# Interface mutations in a minibinder against a bacterial ferritin family protein

The target is a ferritin family protein from Pseudomonadota. Its site spans several helices, the N-terminus and nearby loops, and the binder is a helical minibinder of 89 residues. All structures and binding outcomes here are computed, and none is measured.

Target sequence: MIDQIGLFLRCAAMLEADAATGYDRLAEQMREAGNPEVAELFTRFGEFSRLHLAEVHKIQQRELGQVFDETVDDLTWPEEHSPENPLAHARLDGITPRGAIETALETERRACDFYSAVAGQTRSEHVQELAQEFAEEEGEHVEHLQRWLRKLDKSE

Starting binder: SEDELFNKLMKLLKEFGLYDEDALIVIFIIFESANIFLEAAGSNITDEKIDKYLDELEKILKDLGFSPDQQEQIKAIVREFIKEYRDSQ

Modelled complex:
């Protein structure tokens, strides 16, 4: 029997760790472009992702008796051969504030879609409840980024 | 092990060009289908039953848009996991 809570928590931890890294990169790009306000936005989102990862690790310890350290083992992709997108790093270089926020929004929507898909598919009530809570949190991030896009449109 | 299955599938799906979130959705679908098969087979996991399950998995992968070559690579990983699971019983 494959452990559904263990699988879910592993997926959640990977997504939060990847998000934290992605947000740190976006923040750096915005600082280099001279946009400290948007850089601070992404810095805060990176901090939210790390706090959520810490929460997932606490749940792993409590329910599985151990924490799976994603940063050590299973994210070792060559930079030039990134599995998700060979050009992901190139697209971040020189990105505009609008482009960065749109990228973040797309990422948050995909995370929300993942958690919603798990909540709709799992036979575990416990996994369903956690996935639904995580989907709602990602939905709040989507709304936050949408408000930022509307602010940029008004400033244009 | 489940960890090995997860890692091999994640690496392969990312090589196919999927974003992390999409790869994780596919992995969850694969694990659910495998779990349903293992529950139904119980202690009697024969090669014939494994082949029939992998035929069903192929239909799922086809519907998800994977090419025949991609389907075969995924099926090979899942077959190895099921055989290891059987041997550990």
């Amino acid at each position: 029997m494959i452990d559904q809570i263990g699988l879910f928590l592993r997926c959640a931890a990977m997504l939060e760790a990847d998000a934290a890294t992605g947000y740190d990169r976006l923040a750096e790009q915005m600082r280099e472009a001279g946009n400290p306000e948007v850089a601070e936005l992404f810095t805060r989102f990176g901090e939210f992702s790390r706090l959520h990862l810490a929460e997932v690790h606490k749940i792993q310890q409590r329910e599985l008796g151990q924490v799976f350290d994603e940063t050590v083992d299973d994210l070792t992709w060559p930079e030039e051969h990134s599995p998700e997108n060979p050009l992901a790093h190139a697209r971040l270089d020189g990105i505009t504030p609008r482009g960065a926020i749109e990228t973040a929004l797309e990422t948050e929507r995909r995370a929300c879609d993942f958690y919603s898909a798990v909540a709709g598919q799992t036979r575990s009530e416990h996994v369903q409840e956690l996935a639904q809570e995580f989907a709602e949190e990602e939905g709040e991030h989507v709304e936050h980024l949408q408000r930022w896009l509307r602010k940029l449109d008004k400033s244009e | 092990s489940e960890d090995e299955l997860f890692n091999k599938l994640m690496k392969l799906l990312k090589e196919f060009g999927l974003y992390d979130e999409d790869a994780l959705i596919v992995i969850f679908i694969i694990f659910e289908s495998a779990n349903i098969f293992l529950e139904a087979a119980g202690s009697n996991i024969t090669d014939e039953k494994i082949d029939k399950y992998l035929d069903e998995l192929e239909k799922i992968l086809k519907d998800l848009g994977f090419s025949p070559d991609q389907q075969e690579q995924i099926k090979a990983i899942v077959r190895e996991f099921i055989k290891e699971y059987r041997d550990s019983q």

Each round tests one mutation against the baseline, the best design so far.

## Helix surfaces and the connecting loop

E32Y is predicted to make the binder bind more loosely. Binder Glu32, on helix 2, rests against target Gln4 and hydrogen bonds to it. The variant cannot be placed reliably, so a poor fit of the ring at this polar spot is only an inference. Glu32 stays.

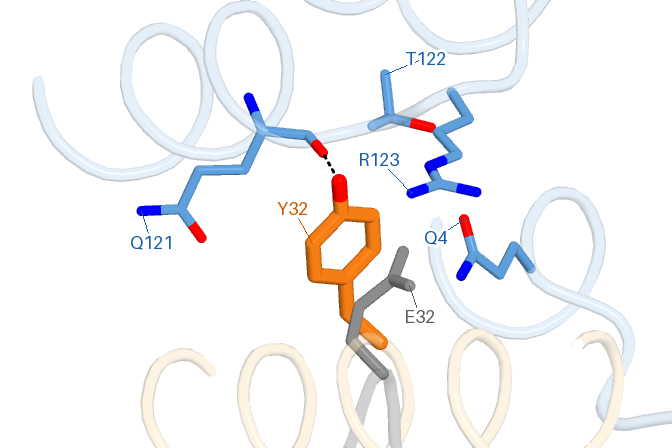
E32Y, with the old side chain in gray, the new one in orange, and target Gln4, Gln121, Thr122 and Arg123 in blue. The close-ups each come from a single predicted structure, whose polar contacts are dashed; the text counts only contacts that most of the models share.

Judged against the baseline, the E2P variant's modelled hold is neither firmer nor looser. Both glutamate and proline touch target Ile2 from the start of binder helix 1, where proline is generally tolerated. A salt bridge appears between binder Glu32 and target Arg123 without net benefit, and the mutation is dropped.

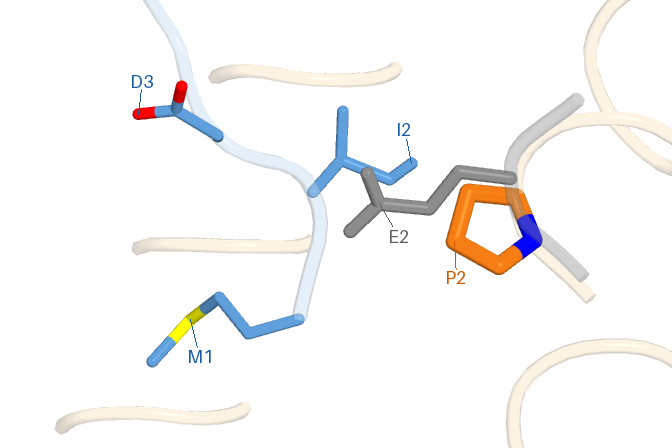
E2P beside target Met1, Ile2 and Asp3.

With Y19P, the binder is expected to grip worse. Binder Tyr19, in the loop before helix 2, lies against target Arg110. Proline removes the aromatic ring and restricts the backbone, but with no dependable model of the complex, either could be responsible. Tyr19 is retained.

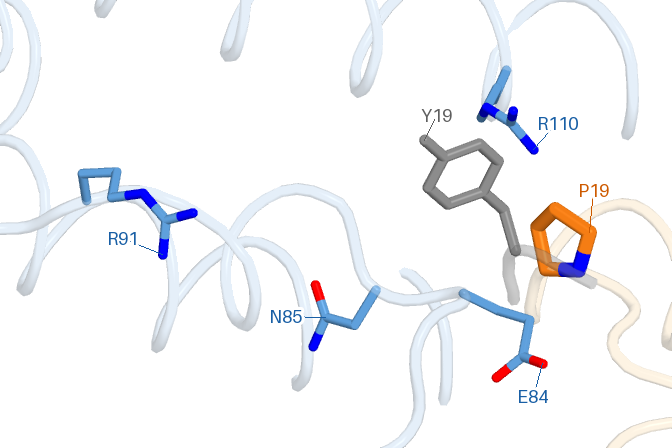
Y19P near target Glu84, Asn85, Arg91 and Arg110.

E21R leaves the predicted hold looser than the baseline's. Binder Glu21, early in helix 2, contacts target Leu15 and Arg110. The variant's placement is uncertain, although repulsion between the two arginines is a plausible cause. The baseline stands.

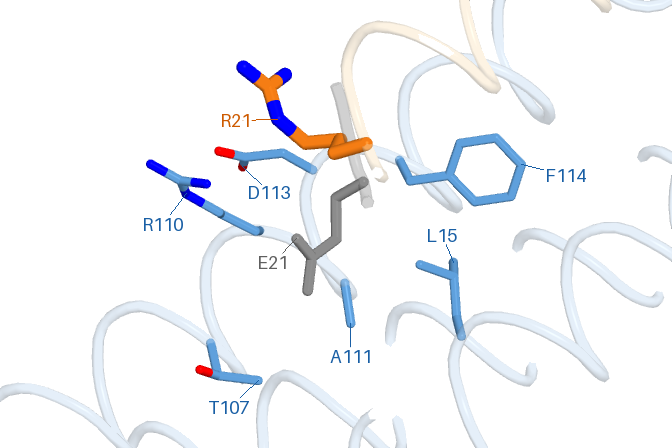
E21R among target Leu15, Arg110, Asp113 and Phe114.

Y19D gives looser computed binding and is also set aside. Aspartate could in principle pair with target Arg110, but no reliable bound arrangement emerges. Together with Y19P, this suggests that the tyrosine's broad surface matters more here than a complementary charge.

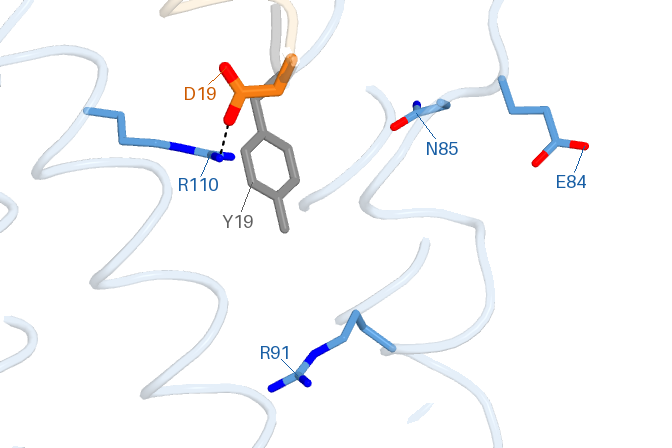
Y19D with target Glu84, Asn85, Arg91 and Arg110.

## Along binder helix 2

Compared with the baseline, the I25L variant has a firmer predicted hold. Binder Ile25 touches target Phe114, whereas leucine also reaches Ala117. Elsewhere, binder Glu32 gains a hydrogen bond to the backbone of target Arg123, and binder Lys14 loses contact with target Trp77. Leucine branches farther from the backbone and favors helices, so it may sit better on this nonpolar patch. I25L enters the baseline.

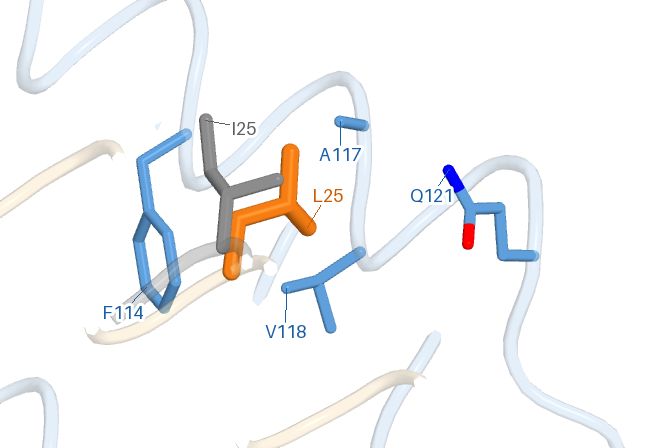
I25L facing target Phe114, Ala117, Val118 and Gln121.

With E21W, the modelled grip is worse. Tryptophan keeps the contacts with target Leu15 and Arg110 and adds Ala111 and Phe114, so extra contact alone is not enough. Both replacements of binder Glu21 remove a negative charge near Arg110, which may be their shared cost. Glutamate remains.

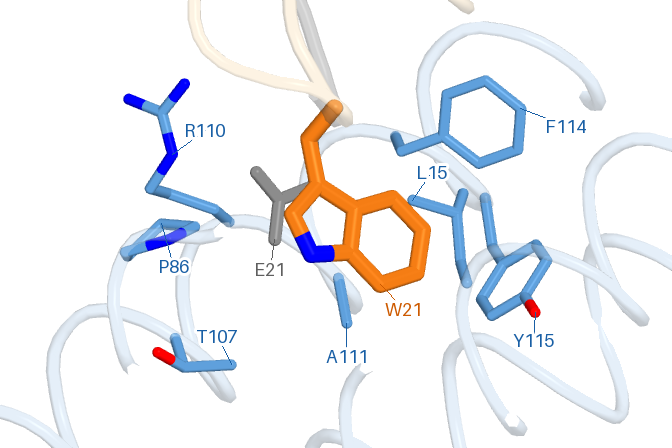
E21W among target Leu15, Arg110, Ala111 and Phe114.

E32Y, now tested alongside binder Leu25, leaves the expected hold far looser. In this baseline, Glu32 hydrogen bonds to the backbone of target Arg123. The tyrosine variant again has no trustworthy placement, consistent with a preference for the smaller, acidic side chain, and it is discarded.

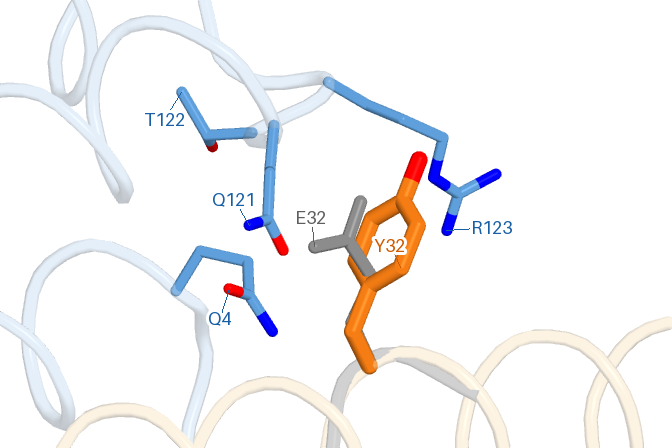
E32Y laid onto the earlier design's pose, near target Gln4, Gln121, Thr122 and Arg123.

The L25F variant is predicted to bind much like the baseline. Phenylalanine retains target Phe114 and Ala117 and extends to Val118. The patch appears to accept a larger hydrophobic group without rewarding it, so Leu25 carries forward.

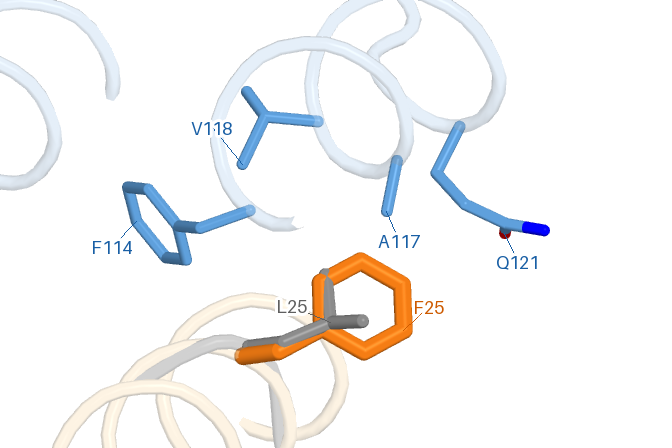
L25F opposite target Phe114, Ala117, Val118 and Gln121.

## Around target Met14 and Leu7

Against the baseline, the M10F variant's computed hold is far firmer. Binder Met10, on helix 1, only grazes target Met14, while phenylalanine settles against Met14, Val72, Leu75 and Trp77. The rigid ring probably covers a hydrophobic surface that methionine leaves largely unused. Binder Glu21 also gains a salt bridge with target Arg110. M10F joins I25L in the baseline.

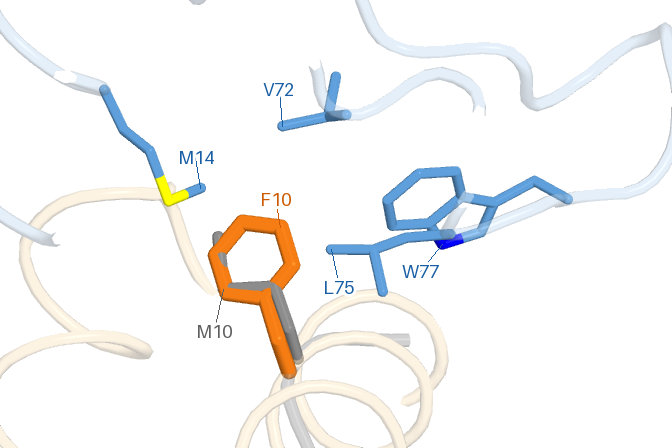
M10F beside target Met14, Val72, Leu75 and Trp77.

With F6W, the binder is predicted to grip far worse. Binder Phe6, a helical turn from Phe10, contacts target Leu7, Arg10 and Met14, and tryptophan trades Leu7 for Leu75. The salt bridge to target Arg110 shifts from binder Glu21 to Asp22, and binder Glu32 loses its hydrogen bond to the target backbone. These distant changes suggest that the larger ring disturbs the seating of the whole binder. Phe6 is kept.

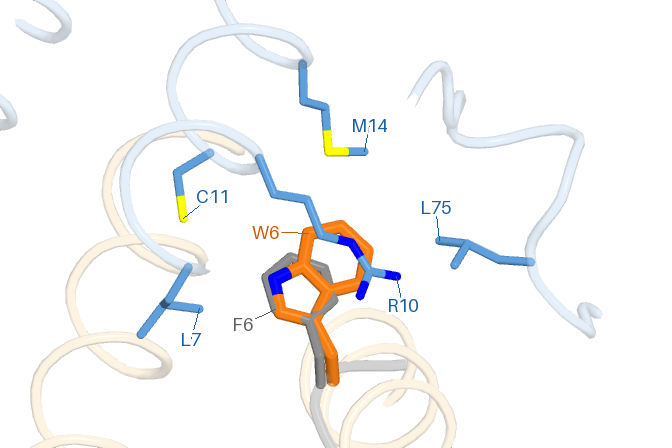
F6W among target Leu7, Arg10, Cys11, Met14 and Leu75.

F28H loosens the modelled hold relative to the baseline. From helix 2, binder Phe28 spans target Gln4, Leu7, Val118 and Thr122, but histidine keeps only Leu7 and Val118. The smaller, more polar ring likely suits this mostly nonpolar surface less well. A new contact between binder Phe6 and target Leu75 does not compensate, and Phe28 stays.

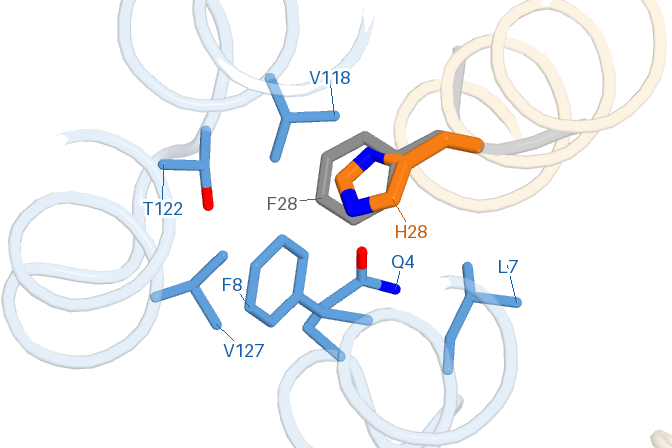
F28H with target Gln4, Leu7, Phe8, Val118 and Thr122.

## The start of binder helix 2 and the face of helix 1

D20L yields tighter predicted binding. Binder Asp20, at the start of helix 2, sits close to the like charge of target Asp18. Leucine instead lies against target Met14, Leu15, Asp18 and Trp77. Relief of repulsion and added hydrophobic contact may both contribute, and this round cannot separate them. Although binder Tyr85 loses its hydrogen bond to the backbone of target Met1, D20L is carried forward.

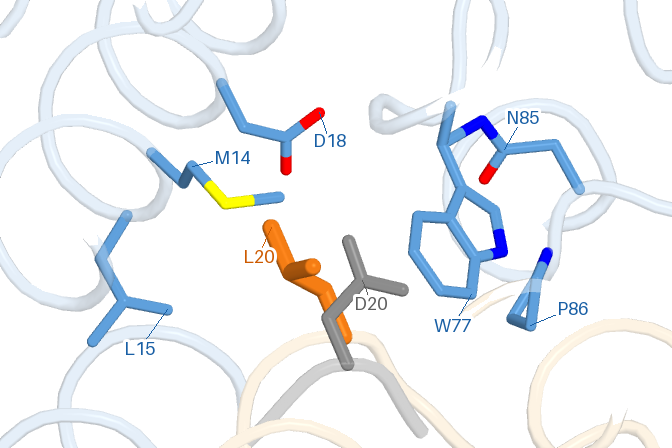
D20L near target Met14, Leu15, Asp18 and Trp77.

Judged against this baseline, the E2P variant's expected hold is about the same. Binder Glu2 here both touches target Ile2 and hydrogen bonds to its backbone. Proline preserves only the packing, implying that the bond adds little. Glu2 is retained.

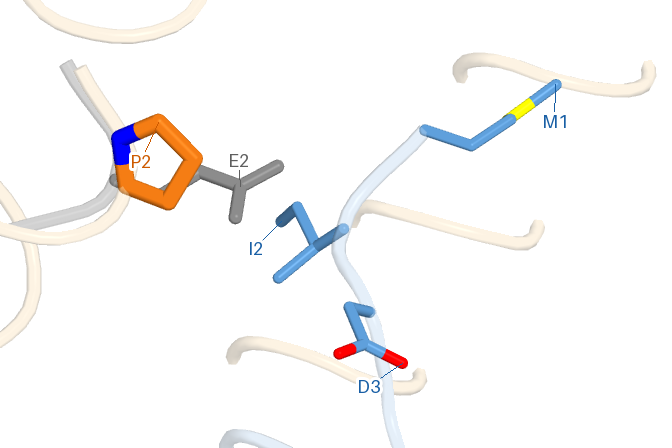
E2P next to target Met1, Ile2 and Asp3.

With F10L, the computed grip is essentially unchanged. In the current baseline, binder Phe10 contacts target Met14, Leu75 and Trp77. Leucine gives up Trp77, and binder Asn35 stops resting against target Ile2. An aromatic ring thus seems dispensable in this background, perhaps because binder Leu20 also covers Trp77. The baseline keeps Phe10.

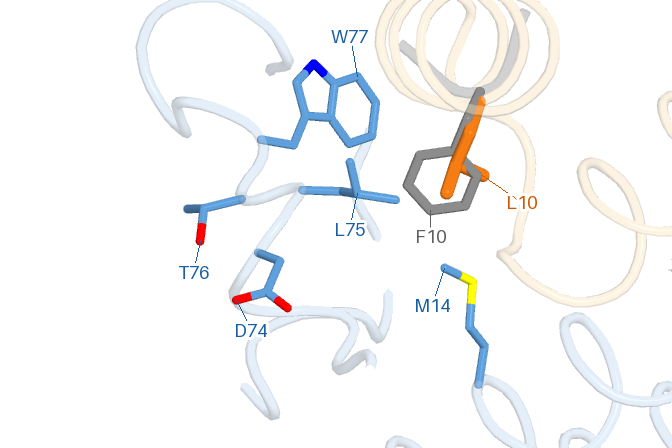
F10L beside target Met14, Leu75 and Trp77.

## The whole interface

The best design of the series is M10F+D20L+I25L. It is predicted to bind far more tightly than the starting binder, and its interface is modelled with confidence.

Final binder: SEDELFNKLFKLLKEFGLYLEDALLVIFIIFESANIFLEAAGSNITDEKIDKYLDELEKILKDLGFSPDQQEQIKAIVREFIKEYRDSQ

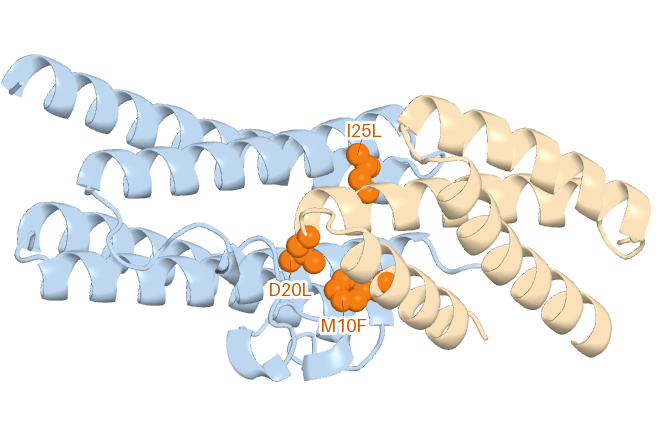
The final complex, with the target in pale blue, the binder in pale orange and the side chains that differ from the start as orange spheres.

The predictions favor a hydrophobic face built from binder helices 1 and 2. Phenylalanine is preferred at positions 6 and 28, both against target Leu7. Position 10 takes phenylalanine or, at least with Leu20 present, leucine against target Met14 and Leu75. Position 20 favors leucine beside target Leu15 and Trp77, and position 25 favors leucine or phenylalanine over isoleucine against target Phe114 and Ala117. Binder Leu24 and Phe31 also belong to this face, though neither is varied.

Around that face, the models favor partners for the target's arginines: binder Tyr19 and Glu21 at Arg110, and binder Glu32 at Arg123. Binder Asp3 and Glu39 form further, untested salt bridges with target Arg10 and Arg123, respectively. Binder position 2 accepts glutamate or proline equally.

The predictions disfavor aspartate facing target Asp18 and, on the binder, tryptophan at 6, proline or aspartate at 19, arginine or tryptophan at 21, histidine at 28 and tyrosine at 32. They reward side chains that match the local size and charge, and added bulk alone brings no expected gain.